Client: The target is a peroxisomal membrane protein from Oomycota: MIRNDCFVRTKALTSASIGVVGEIIAHGLKNKSLNGLSTRRMAAFGLYGGVMTAPIMHLWYGFLEKYRVNGKSLSPTLKLLLDRLVLTPPFLTITMTCLSLLTGSTIKSTKELLRRNYVAALMMNWKVWTCTQYLSFNYIPPHLRVFWGNIVALWWNCYLSLSS

The starting minibinder is: GMFVVLWLNVVISLFIYILRQQPKHSKFDRYMLRGLRKMAKYNIKMAKREKKRKGISKKEKKIFKKSIKISKIQLKEVEKLLAKN

Predicted structure:
Amino acid sequence: MIRNDCFVRTKALTSASIGVVGEIIAHGLKNKSLNGLSTRRMAAFGLYGGVMTAPIMHLWYGFLEKYRVNGKSLSPTLKLLLDRLVLTPPFLTITMTCLSLLTGSTIKSTKELLRRNYVAALMMNWKVWTCTQYLSFNYIPPHLRVFWGNIVALWWNCYLSLSS
Amino acid sequence: GMFVVLWLNVVISLFIYILRQQPKHSKFDRYMLRGLRKMAKYNIKMAKREKKRKGISKKEKKIFKKSIKISKIQLKEVEKLLAKN
């Protein structure tokens, strides 16, 4: 119980930081300088990471770890399948919509962004997280897996920033 | 559209696979089964509507026919699991 509150705060700060750093990197890649960096965009990505992404992931993974099939925990393969096939499509829709609106886009612009980019983003999400989780399980020592996950998350947030 | 119909087929199949492995279902598991029943019924309705859409290609129509068949099988399996408890 006490550890849950600490974990949620740490995860929220980490996700917010990854959101902000990802936007900074994406802006630099797009414009080849840090000139014109938007405070609103940094706040949107940071806020979404801390307020939406971190709590949702905490609840989801809490569920995956607690759920039992015949007294046994879900296999890693099943957890991956649930992550990519069940959670990710609706969560990506929410993410792209919320980030677009938080950065000041209209509802019409947001619908067009989804029409253009959603399928590509979903496919990229599936490729990236499936490959990196496979690498994490097979090649990354257990004590470094959180760090590895955060690196992948930074890349993913940069991708989202570039796509918006 | 086609993505949602196929996605729901995959989601329902995955949860049926998980729930079939359990000899007994908790109150939460039964709630999930009722949700899966609704999702399967919705998917049949949506796929039938899309199959009748004007301008639909022959390949798309065939895919929706398969999805309807799969959804009906999924609905039967969910009802069977609900009746078991």

Consultant: Every structure and every change in binding here comes from prediction, not measurement.

Client: What does F15N do to the binder?

Consultant: Computed binding goes down sharply. Phe15, in the binder's first helix, rests against the target's Leu82 and Val86, while the Asn15 design has no reliable docked position. A small polar amide is probably a poor substitute for a ring between two greasy side chains. The starting design remains the baseline.

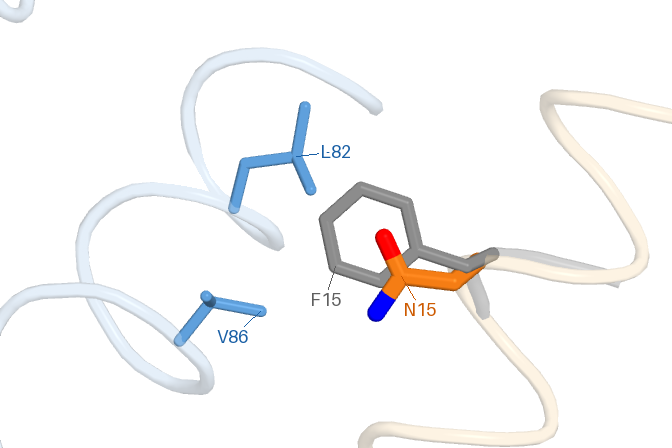
F15N beside target Leu82 and Val86, overlaid on the earlier pose, with the old side chain gray, the new one orange and target residues blue. In every panel, a dashed line is a polar contact in that particular model; the description keeps to bonds found in a majority of the models.

Client: How about F3Y/F15Y/D29S?

Consultant: That design ranks far lower and is dropped. In the baseline, Phe3 contacts target Leu122, Phe15 covers the Leu82 and Val86 patch, and Asp29 in the second helix hydrogen-bonds to target Tyr67. The new placement is uncertain. Adding hydroxyls at hydrophobic contacts could hurt, as could shortening residue 29, but the effects can't be separated.

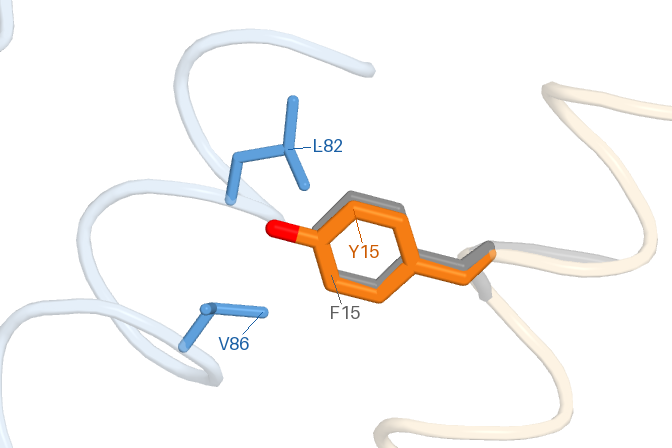
F15Y overlaid on the earlier pose, with target Leu82 and Val86.

Client: And P23Q/D29V/M32L?

Consultant: It is predicted to bind much worse, so the baseline stands. The binder's loop residue Pro23 only grazes target Asn70, while Asp29 and Met32 both engage target Tyr67. Valine cannot make aspartate's side-chain hydrogen bond, which is one possible cause, but with no dependable complex to inspect, any of these mutations could be responsible.

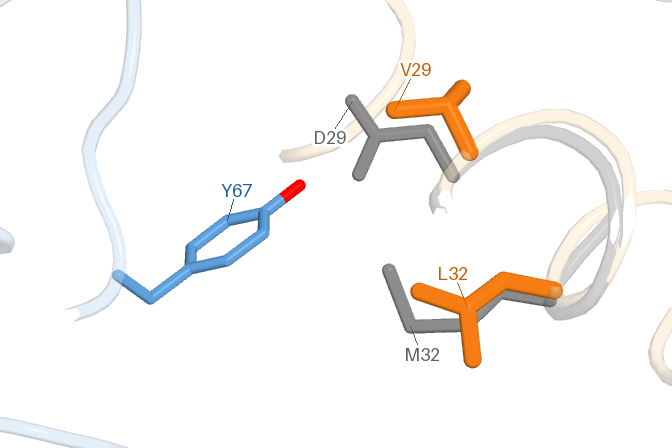
M32L and D29V overlaid on the earlier pose, with target Tyr67.

Client: What happens with V11Y?

Consultant: It comes out far behind in the prediction and is set aside. Val11, in the first helix, sits against target Val86. The tyrosine design finds no convincing fit, which suggests that a large ring has too little room here.

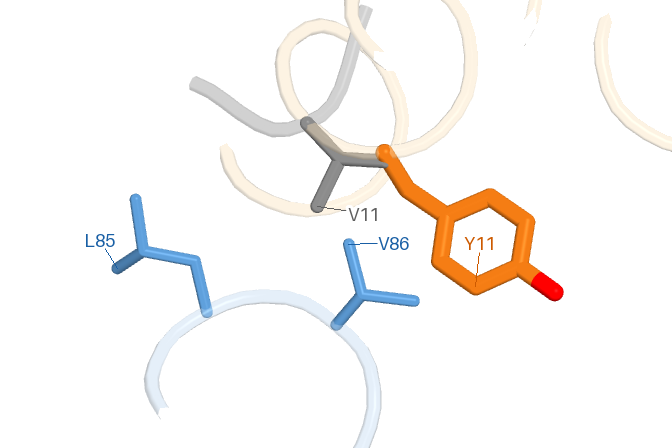
V11Y with target Leu85 and Val86.

Client: What about L19F?

Consultant: Computed binding stays about level. Leucine and phenylalanine at this first-helix position both just brush target Tyr67, and the binder's Met32 loses its contact with that tyrosine. The ring seems tolerated without adding anything, so the baseline keeps Leu19.

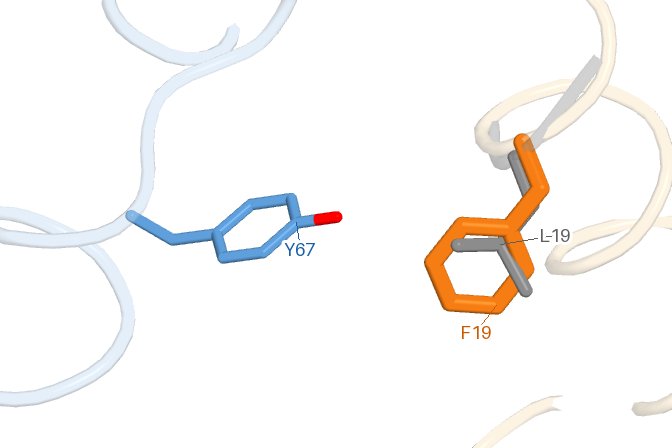
L19F with target Tyr67.

Client: How does W7H/F28V/L33A fare?

Consultant: It is predicted to bind better and becomes the baseline. Trp7, in the first helix, hydrogen-bonds to the backbone of target Leu85 and lies against Pro89 and Pro90. His7, which also has a ring NH, keeps that bond and the Pro89 contact, trading Pro90 for Leu85 and Trp126. In the second helix, Val28 retains Phe28's contact with target Phe63 but not Tyr67, and residue 33 has no stable contact either way.

The binder's loop also adjusts: Gln22 gains hydrogen bonds to the backbone of target Arg68 and Asn70, and Pro23 settles against Asn70, while Gln21 loses its backbone bond there. This design alone can't show which mutation helps.

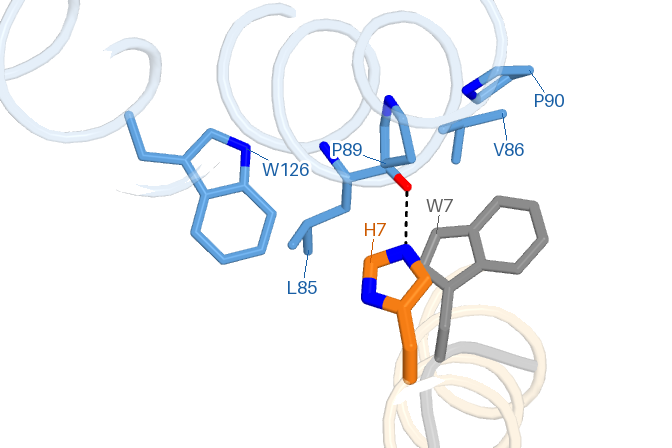
W7H with target Leu85, Val86, Pro89, Pro90 and Trp126.

Client: Where does Q22F land?

Consultant: It ranks far lower, and Gln22 stays. That glutamine hydrogen-bonds to target Tyr67 and the backbone of Arg68 and Asn70, and leans on Val69. Phenylalanine's side chain can neither donate nor accept such bonds, a likely reason the design no longer docks with any certainty.

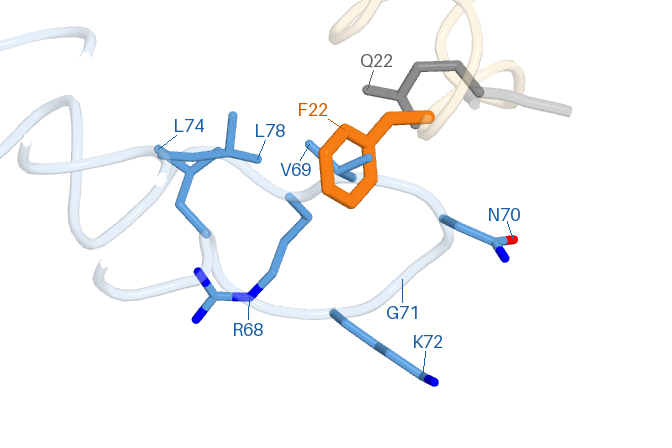
Q22F overlaid on the earlier pose, with target residues including Arg68, Val69 and Asn70.

Client: What is the effect of V11I?

Consultant: It is predicted to diminish binding, so valine stays. In this baseline, Val11 only skims target Leu85 and Val86. Isoleucine makes fuller contact with Val86, but the binder's Tyr17 comes away from target Leu78. Together with the tyrosine result, this suggests extra bulk here disturbs how the helix sits.

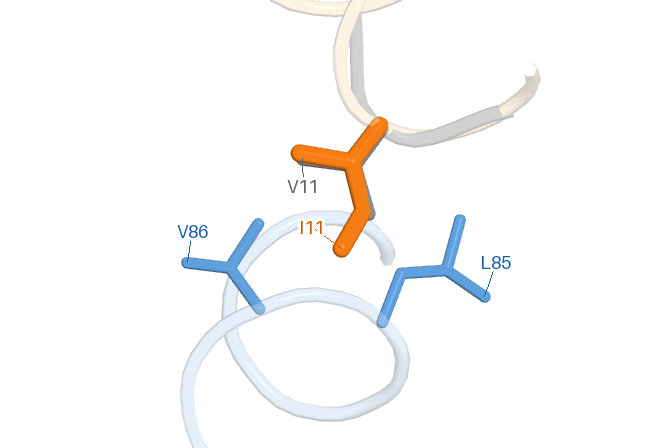
V11I with target Leu85 and Val86.

Client: And F3I/L14W/D29I?

Consultant: Computed binding goes down steeply, leaving the baseline in place. The design alters Phe3 at target Leu122, Leu14 in the first helix against target Leu81 and Leu82, and Asp29 at target Tyr67. No trustworthy complex emerges. Tryptophan may crowd the leucines, and isoleucine can't replace aspartate's hydrogen bond, but neither explanation is isolated.

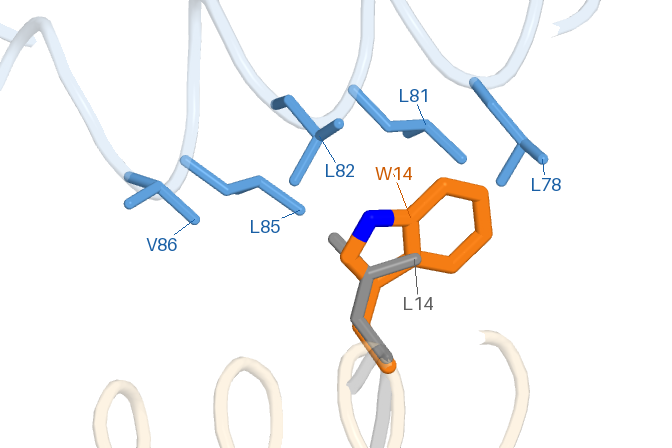
L14W overlaid on the earlier pose, with target Leu78, Leu81, Leu82, Leu85 and Val86.

Client: What does L19A give?

Consultant: A design predicted to bind far worse, so Leu19 is retained. The alanine version has no well-defined placement, and leucine's faint contact with target Tyr67 doesn't explain that. Since phenylalanine is tolerated, a large hydrophobic residue here may support the binder's own fold.

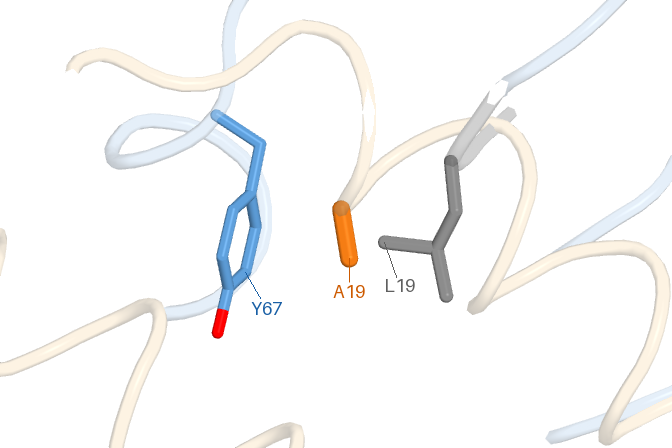
L19A with target Tyr67.

Client: How about Y17F/Q21L/D29N?

Consultant: It comes out well behind in the prediction and isn't kept. In the baseline's first helix, Tyr17 meets target Leu78 and Gln21 meets Val69, while Asp29 bonds to target Tyr67. The mutations remove a hydroxyl, an amide and a charge, and the docking becomes unreliable. Every design replacing Asp29 so far ranks much lower, but each also changes other residues.

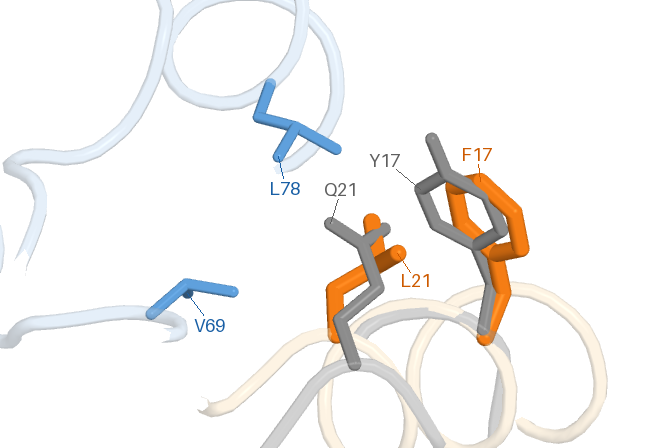
Q21L and Y17F overlaid on the earlier pose, with target Val69 and Leu78.

Client: What happens with H25F?

Consultant: Computed binding goes up, making this the new baseline. Neither histidine nor phenylalanine at this loop position touches the target consistently, so the contacts don't explain the gain. The more hydrophobic ring might steady the binder's loop.

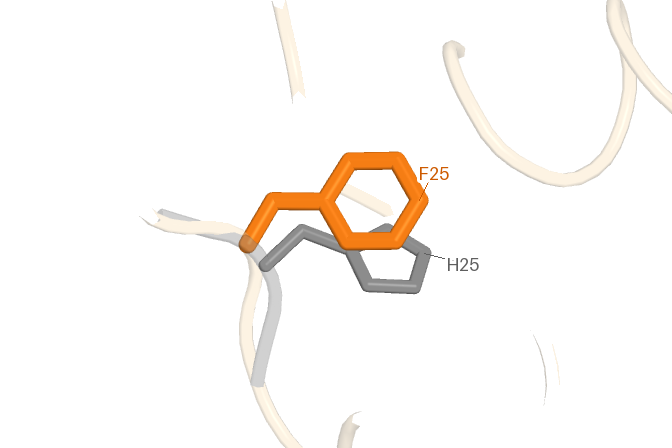
H25F, with no target residue near enough to draw.

Client: And F3H?

Consultant: It ranks much lower, so Phe3 stays. Phenylalanine sits on target Leu122, whereas the histidine design adopts a different pose, with His3 against target Leu144. A hydrophobic ring may be what holds this end of the first helix in place.

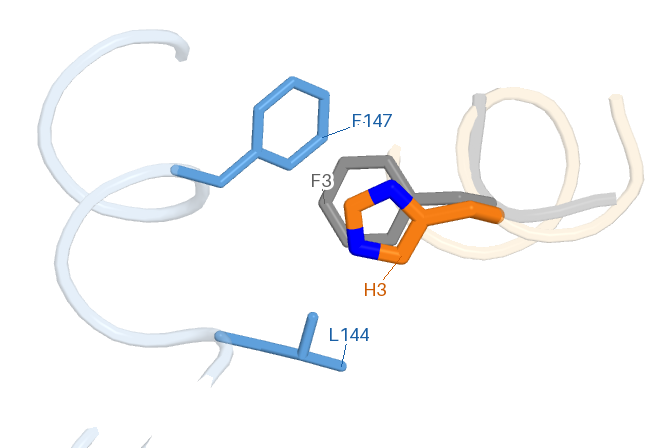
F3H with target Leu144 and Phe147, the old binder overlaid on the new pose.

Client: What does L36A do?

Consultant: It is predicted to boost binding and is carried into the baseline. Residue 36, in the second helix, makes no lasting target contact as leucine or alanine, so the effect looks indirect. The binder's Phe3 gains target Met123 and Val11 gains Leu85, while Phe15 and Ile18 leave target Leu82 and Pro23 leaves Asn70. The smaller side chain may let the helices settle differently.

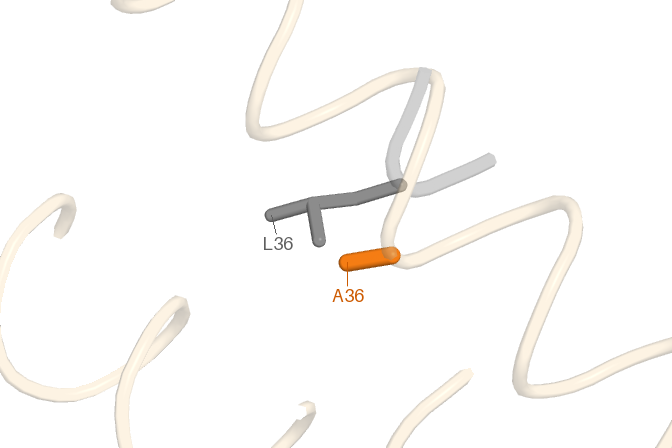
L36A, with no target residue near enough to draw.

Client: How does H7W fare?

Consultant: That design is predicted to bind worse, so His7 stays. Tryptophan keeps the hydrogen bond to target Leu85's backbone and the Pro89 contact, but swaps packing on Leu85 and Trp126 for Pro90. The binder's Ile18 regains target Leu82 and Met32 regains Tyr67, while Phe3 loses Met123 and Val11 loses Leu85. This isolates position 7, where the smaller ring appears to seat the helix better.

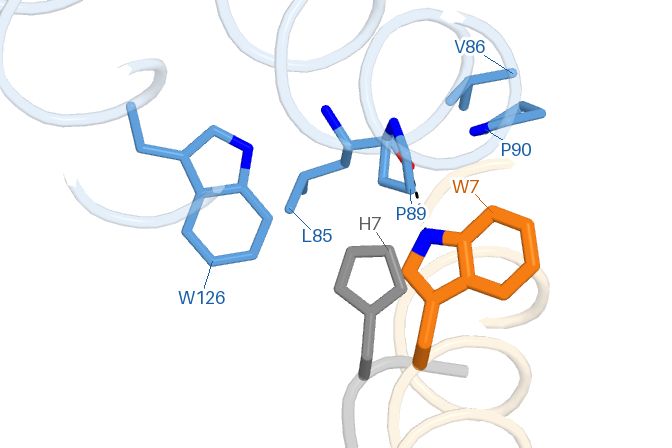
H7W with target Leu85, Val86, Pro89, Pro90 and Trp126.

Client: Which design is best overall?

Consultant: The one carrying W7H/H25F/F28V/L33A/L36A, which is predicted to bind far better than the start, with a confidently modelled interface: GMFVVLHLNVVISLFIYILRQQPKFSKVDRYMARGARKMAKYNIKMAKREKKRKGISKKEKKIFKKSIKISKIQLKEVEKLLAKN

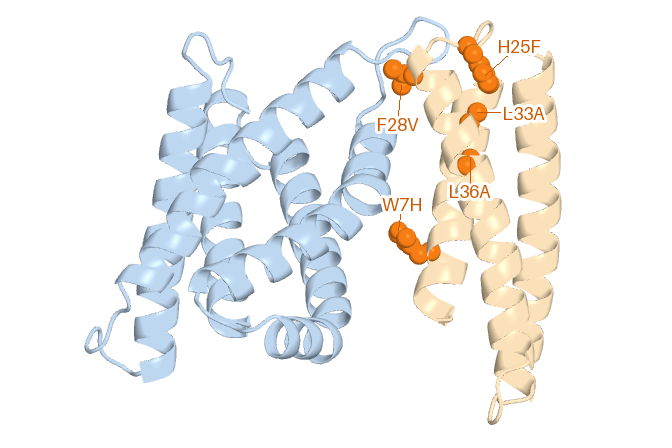
The final complex, with the target pale blue, the binder pale orange and side chains that differ from the start as orange spheres.

Client: So what does this target want from a binder?

Consultant: The predictions favor a largely hydrophobic helix face with a few well-placed hydrogen bonds. The binder's Phe3 covers target Leu122 and Met123, compact Val11 meets Leu85, and Phe15 meets Val86. Binder Leu14, Tyr17 and Ile18 cover target Leu78, Leu81 and Leu82 between them, and Val28 lies against target Phe63 and Tyr67.

For polar contacts, they favor histidine over tryptophan at position 7, bonding to target Leu85's backbone, and Gln22, bonding to the target loop from Tyr67 to Asn70. Asp29 also bonds to Tyr67, though its value is never tested alone. Away from the target, Phe25 and Ala36 are preferred.

They disfavor polar replacements for Phe3 or Phe15, extra bulk at 11, phenylalanine at 22, and trimming Leu19 to alanine, however little it touches the target.